# Substitutions in a minibinder against YtxJ

The starting design is a 63-residue, three-helix minibinder set against YtxJ, a bacillithiol system redox-active protein from Saprospirales.

Target sequence: MNWNNIQTRKQIEDAVNASYQKYQIIFKHSTTCPVSSMAKMRLESKWDLNHVDAHFLDLLSYRSISNYIAESLEVHHESPQLLLLKNGDVIYDSSHLDISVDEIKESINYSEQA

Starting design: SRAYQEYRRRRRGLLVSREEFAKAALKEFFEFIRINGMSEEEARRQLKQFRKELEAFLRRSWQ

Here is the predicted structure of the unmutated complex.
């Protein structure tokens, strides 16, 4: 699994723009939290979504970017958190023990049926 | 996304019980501990945090 490491607000803006062409995920991770580390391992071990770009945000190092995400994308912050972007919007979010590749797949399927 | 989140919650309750989910989550946690080779002391600290997170999640997700 290839993570794009987020270190700037511009990378969030670029991901939002890219979501008009291709699904994007943003995974917000805290390295001191077992739930977050388990979620990361779960995503990496089952990842088979070739048509989805994956972005990684380290919450301990980049709190200001996490705040920007919550404000600009109008989502309540959680840790860990996964956001799925399409057409400039968050179409699905999950946190804690809900984070899985299967949930991402189900959300994409649901979005394409509408 | 509120409609999708509600759909997902309903589907989960139909597929797995709270108790089954909790058992699977604990099993995953202990496998995570084993794979990462944690010391006994670190494993105890993380288990305490994990149990709190699991209980909160179960309250949110099963009513």
């Amino acid at each position: 699994m290839n993570w794009n490491n987020i270190q700037t607000r511009k990378q969030i803006e670029d991901a939002v723009n890219a979501s008009y062409q291709k699904y994007q995920i943003i995974f917000k991770h805290s390295t001191t939290c077992p739930v977050s580390s388990m979620a990361k391992m779960r995503l990496e071990s089952k990842w088979d979504l070739n048509h989805v770009d994956a972005h990684f945000l380290d919450l301990l190092s980049y709190r200001s970017i996490s705040n920007y995400i919550a404000e600009s994308l109008e989502v309540h912050h959680e840790s860990p958190q996964l956001l799925l972007l399409k057409n400039g919007d968050v179409i699905y979010d999950s946190s804690h023990l809900d984070i899985s590749v299967d949930e991402i797949k189900e959300s994409i399927n649901y979005s394409e049926q509408a | 996304s509120r409609a999708y989140q509600e759909y997902r919650r309903r589907r989960r309750g139909l597929l797995v019980s709270r108790e089954e989910f909790a058992k699977a989550a604990l099993k995953e946690f202990f496998e995570f501990i084993r794979i990462n080779g944690m010391s006994e002391e670190e494993a105890r600290r993380q288990l305490k945090q994990f149990r709190k997170e699991l209980e909160a999640f179960l309250r949110r997700s099963w009513q």

Binder helix 1 lies along the target's Tyr92 and Tyr110, its arginines pairing with the acidic Asp98, Glu103 and Glu106. Helices 2 and 3 cover a largely nonpolar target patch around Pro34, Val35, Met38 and Leu97. All structures and binding changes here are computed, not measured. Each variant alters the working design, the best binder so far.

## Arg8Glu and Arg12Lys

Q: What consequence do these substitutions have for binding?

A: Predicted binding becomes much weaker. The arginines pair with target Glu103 and Asp98, and the variant cannot be placed reliably. Lysine keeps its positive charge, so repulsion of the new glutamate is the likelier cause.

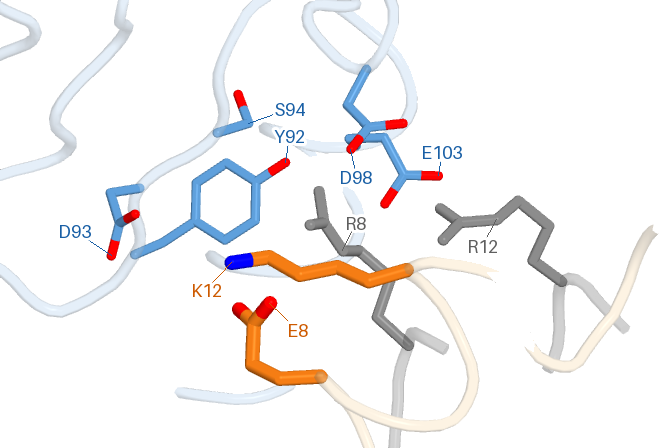
Arg8Glu and Arg12Lys near target Tyr92, Asp98 and Glu103, with old side chains gray, new ones orange and target residues blue. Throughout, dashed lines are the polar contacts of just the one model drawn; a bond that most other predictions lack is treated as absent in the text.

## Tyr4Phe, Phe32Tyr and Phe57Glu

Q: Would these substitutions be worth keeping?

A: No, predicted binding declines, and the binder's placement becomes uncertain. Binder Phe57 rests on target Leu97 and Asp98, so glutamate may trade nonpolar packing for charge repulsion.

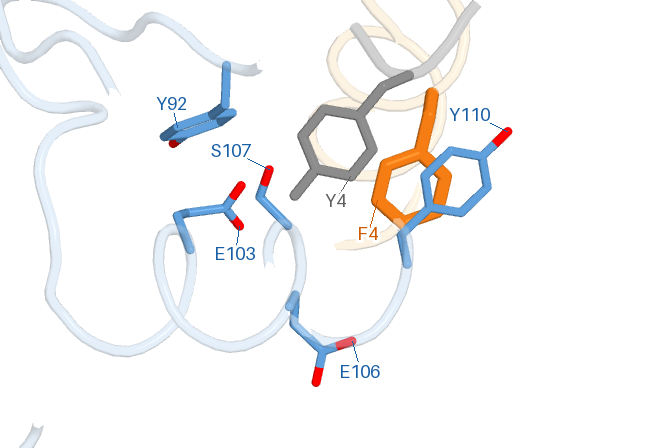
Tyr4Phe near target Tyr92, Glu106, Ser107 and Tyr110.

## Tyr4Phe and Phe30Tyr

Q: How would you describe this pair's impact on binding?

A: Positive, by prediction, and this becomes the working design. Without its hydroxyl, binder residue 4 loses a hydrogen bond to the target's Ser107 backbone and lies against Ile91 and Tyr110. Binder Arg8 loses its salt bridge to target Glu103 but bonds to the Asp93 backbone. Binder residue 30 has no lasting target contact either way. These contacts do not clearly explain the gain.

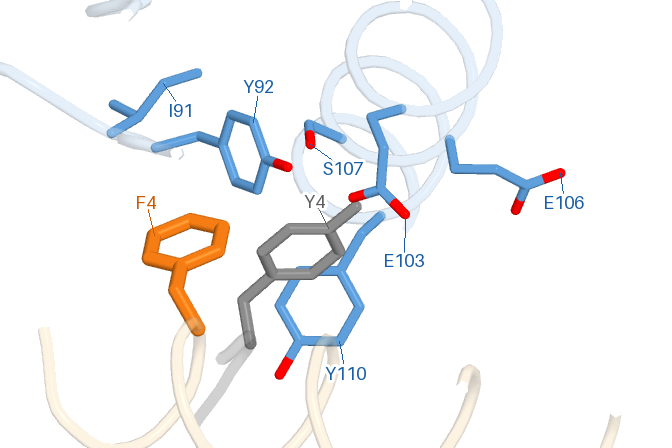
Tyr4Phe near target Ile91, Ser107 and Tyr110.

## Gln5Lys, Ala25Ile and Phe32Tyr

Q: Is this variant predicted to bind more strongly?

A: No, it is predicted to bind far more weakly, with no dependable placement. Binder Gln5 grazes target Asp93, while binder Ala25 and Phe32 adjoin target Met38. Bulky isoleucine may crowd that spot, though its effect is not isolated.

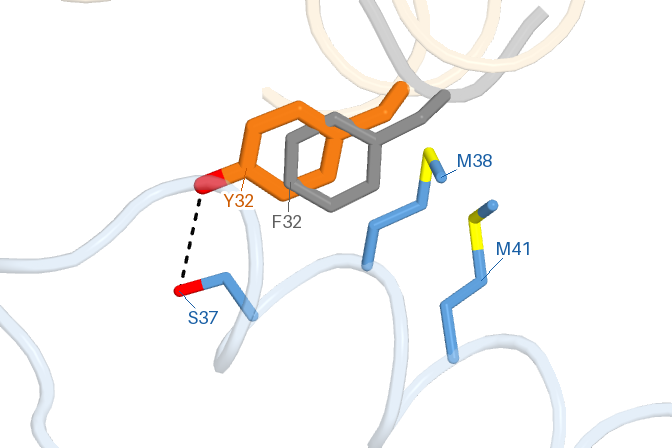
Phe32Tyr near target Ser37, Met38 and Met41.

## Arg9Tyr and Ala25Ile

Q: How does this pair affect the bound state?

A: The modelled complex is greatly destabilised and its geometry unclear. Binder Arg9 has no consistent target contact at this stage. Ala25Ile recurs from the previous variant, strengthening the suspicion that this position needs a small residue.

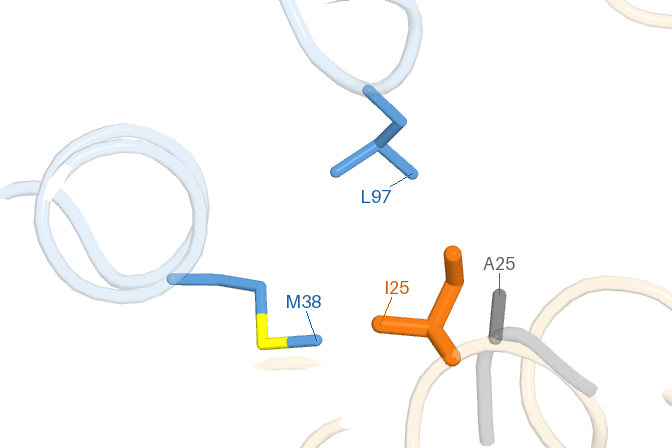
Ala25Ile near target Met38 and Leu97.

## Gln5Lys and Phe50Val

Q: What do these substitutions do to binding?

A: Computed binding becomes much weaker, and no trustworthy arrangement emerges. Binder Phe50 spans target Pro34, Val35, Met38 and Leu97, and valine is probably too short to fill that space.

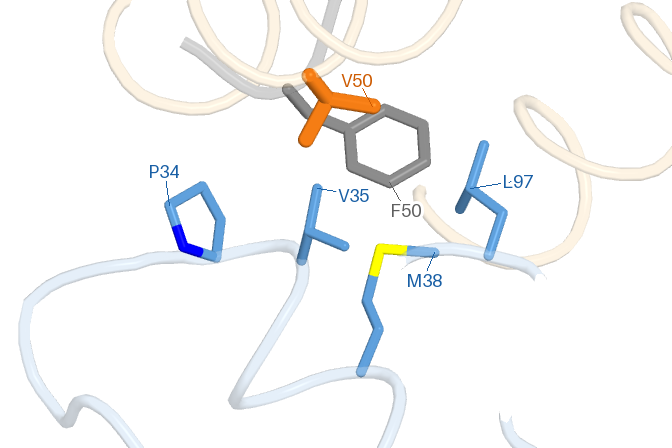
Phe50Val near target Pro34, Val35, Met38 and Leu97.

## Phe4Tyr and Arg8Leu

Q: If adopted, would this pair be worth keeping?

A: Yes, predicted binding improves greatly, and both are carried forward. Binder Tyr4 hydrogen-bonds to target Glu106. Leucine gives up the arginine's polar links to target Asp93 and Asp98 and leans on Glu103, while binder Arg9 takes over the Asp98 salt bridge. Helix-friendly leucine may seat helix 1 better, but neither substitution is tested alone.

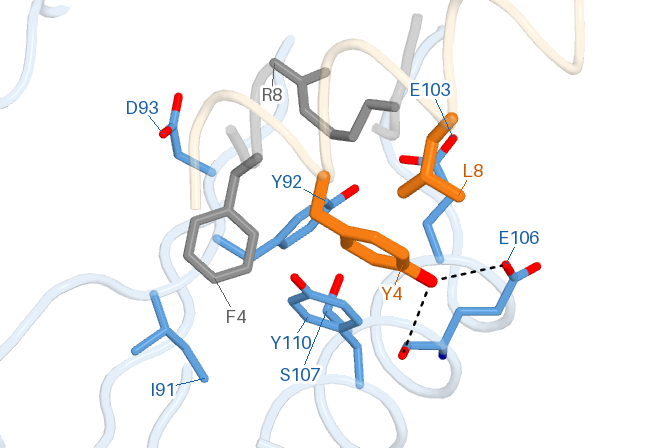
Phe4Tyr and Arg8Leu near target Tyr92, Glu103, Glu106 and Tyr110.

## Tyr4Phe, Gln5Lys and Phe32Tyr

Q: How would you describe their impact on binding?

A: Positive, as computed, and all three join the working design. Binder Lys5 keeps glutamine's contacts and adds a salt bridge to target Asp93, a plausible source of the gain. Binder Phe4 retains its packing but loses the hydrogen bonds to target Glu106. Binder Tyr32 meets target Ser37 and Met41, as phenylalanine does. Each also occurs in an earlier losing variant, so context matters.

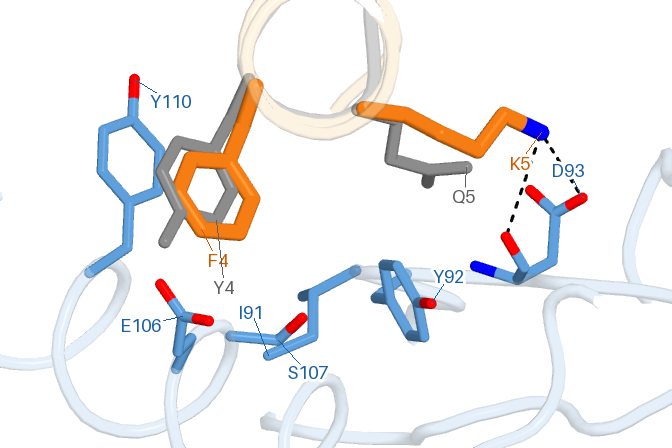
Tyr4Phe and Gln5Lys near target Tyr92, Asp93, Glu106 and Tyr110.

## Ser1Val and Arg12Tyr

Q: Is this variant expected to bind more strongly?

A: No, far weaker binding is predicted, without a reliable placement. Binder Ser1 bonds to target Ile91 backbone to backbone, which valine could also do. Tyrosine cannot replace arginine's salt bridge to target Asp98, making it the likelier cause.

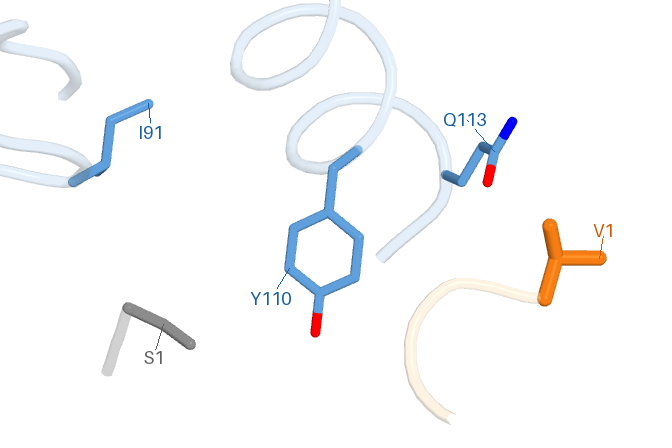
Ser1Val, laid onto the earlier design's pose, near target Ile91, Tyr110 and Gln113.

## Ala3Gly and Phe21Tyr

Q: How would you characterise their impact on the bound state?

A: The predicted complex is strongly destabilised. Binder residue 21 swaps packing against target Leu97 for hydrogen bonds to His96 and the Leu97 backbone, while binder Arg9 loses its salt bridges to target Asp98 and Glu103. Glycine, though away from the interface, may loosen helix 1.

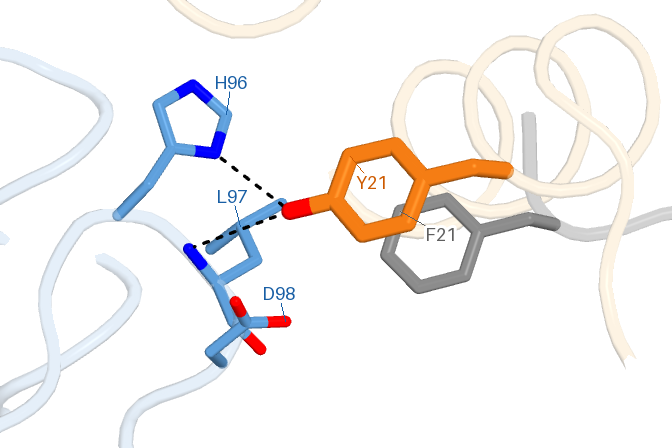
Phe21Tyr near target His96, Leu97 and Asp98.

## Phe4Asp, Glu53Tyr and Phe57Val

Q: What consequence do these have for binding?

A: Modelled binding becomes much weaker, and the binder shifts. The aspartate only brushes target Tyr110, and the valine keeps Leu97 but loses His96 and Asp98. The tyrosine newly reaches target His96 and Leu97, apparently too little to offset the missing rings.

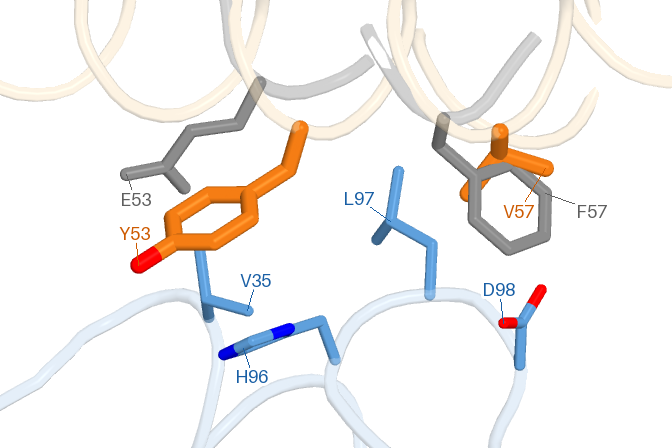
Glu53Tyr and Phe57Val near target Val35, His96, Leu97 and Asp98, with the old binder laid onto the new pose.

## Arg9Gln and Leu54Phe

Q: Would this pair be worth adopting?

A: No, predicted binding declines sharply. The phenylalanine makes fuller contact with target Leu97, but neutral glutamine forfeits the salt bridges to target Asp98 and Glu103, which probably matter more.

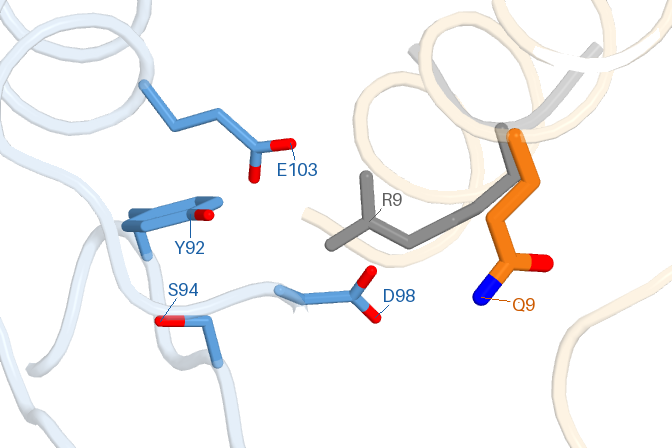
Arg9Gln near target Tyr92, Asp98 and Glu103.

## Phe29Val, Gln46Ser and Leu54Trp

Q: What is their likely impact on binding?

A: Strongly negative, by prediction, leaving the new contacts uncertain. Valine and serine may uncover target Pro34 and Met38, while tryptophan may be too large beside target Leu97.

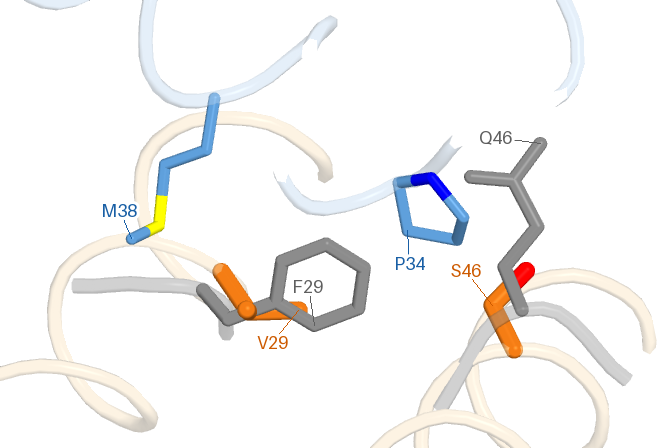
Phe29Val and Gln46Ser, laid onto the earlier design's pose, near target Pro34 and Met38.

## Gln46Glu and Phe57Leu

Q: Is this variant predicted to bind more tightly?

A: No, its predicted binding is far weaker. Binder residue 46 still skims target Pro34. The leucine keeps target His96 and Leu97 but misses Asp98, and helix 1 contacts erode, suggesting that nonpolar character alone cannot replace the ring.

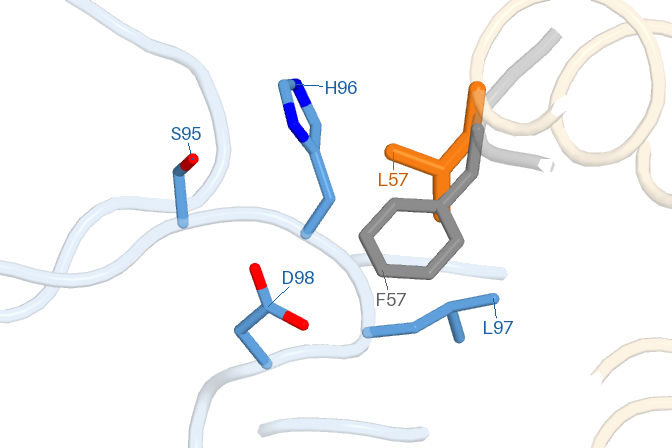
Phe57Leu near target His96, Leu97 and Asp98.

## Tyr32Phe and Phe57His

Q: What happens to the bound state?

A: It is greatly destabilised in the model. Binder Phe32 gains target Met38, but the smaller, more polar histidine holds only target Leu97. Binder Arg9 also loses its salt bridges, hinting that binder Phe57 helps organise the contacts around target Asp98.

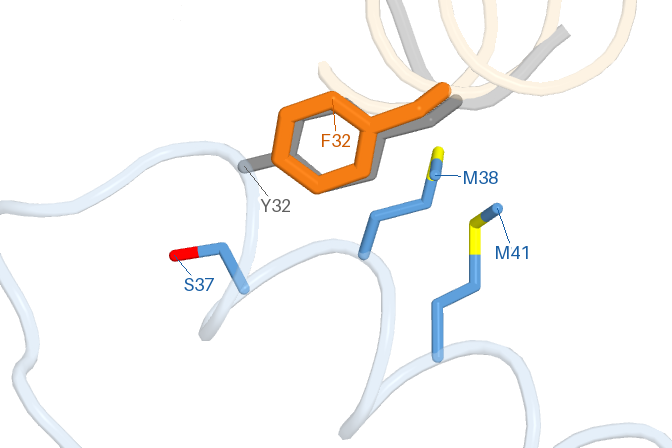
Tyr32Phe near target Ser37, Met38 and Met41.

## Phe29Trp and Phe57Pro

Q: What consequence does this pair have for binding?

A: Expected binding becomes much weaker, with no convincing placement. Proline removes the ring covering target His96, Leu97 and Asp98 and probably disrupts helix 3. Tryptophan may crowd target Pro34 and Met38.

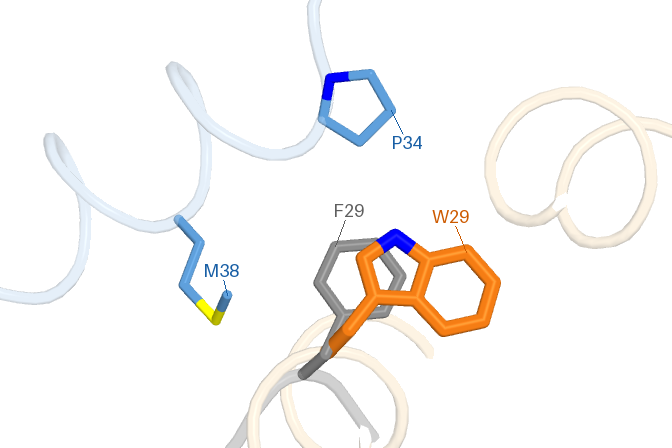
Phe29Trp near target Pro34 and Met38.

## Phe4Val, Arg9Glu and Phe57Val

Q: Would these substitutions be worth keeping?

A: No, predicted binding falls steeply. The glutamate leaves target Asp98 and Glu103, as like charges would be expected to. Binder Val4 exchanges target Glu106 for Tyr92, and binder Val57 reaches only target Leu97.

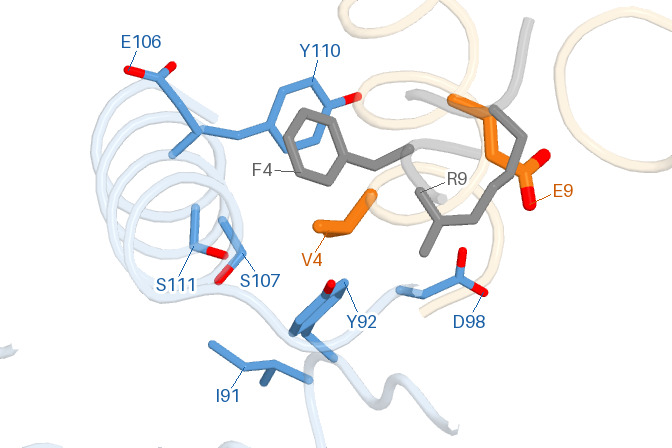
Phe4Val and Arg9Glu near target Tyr92, Asp98, Glu106 and Tyr110.

## What this target wants from a binder

The best design carries Tyr4Phe, Gln5Lys, Arg8Leu, Phe30Tyr and Phe32Tyr. It is predicted to bind far better than the start, with a confidently modelled interface.

Final design: SRAFKEYLRRRRGLLVSREEFAKAALKEFYEYIRINGMSEEEARRQLKQFRKELEAFLRRSWQ

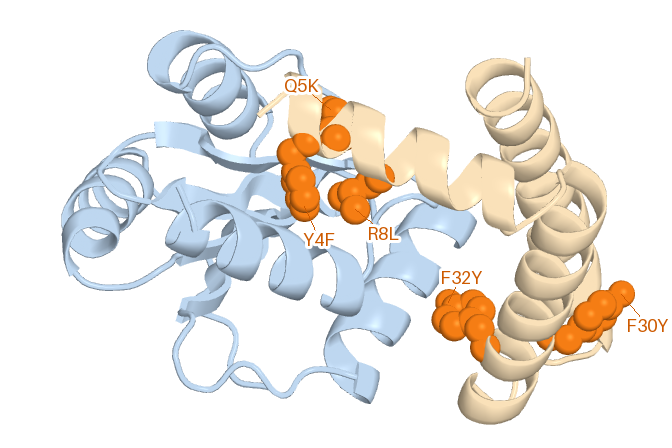
The final complex, with the target pale blue, the binder pale orange and side chains that differ from the start as orange spheres.

On binder helix 1, the predictions favor positive charges at 5, 9, 11 and 12, facing target Asp93, Asp98, Glu103 and Glu106. They also favor leucine at 8 and an aromatic ring at 4, with no clear need for its hydroxyl.

Over the target's nonpolar patch, they favor phenylalanines at binder positions 21, 29, 50 and 57 and an aromatic residue at 32. Every variant replacing Phe57 fares worse, although each carries other substitutions too.

The predictions argue against acidic residues at binder positions 4, 8, 9 and 57, smaller side chains in place of the interface rings, isoleucine at 25, and glycine or proline within helices. Because the substitutions come in groups, these preferences remain inferences.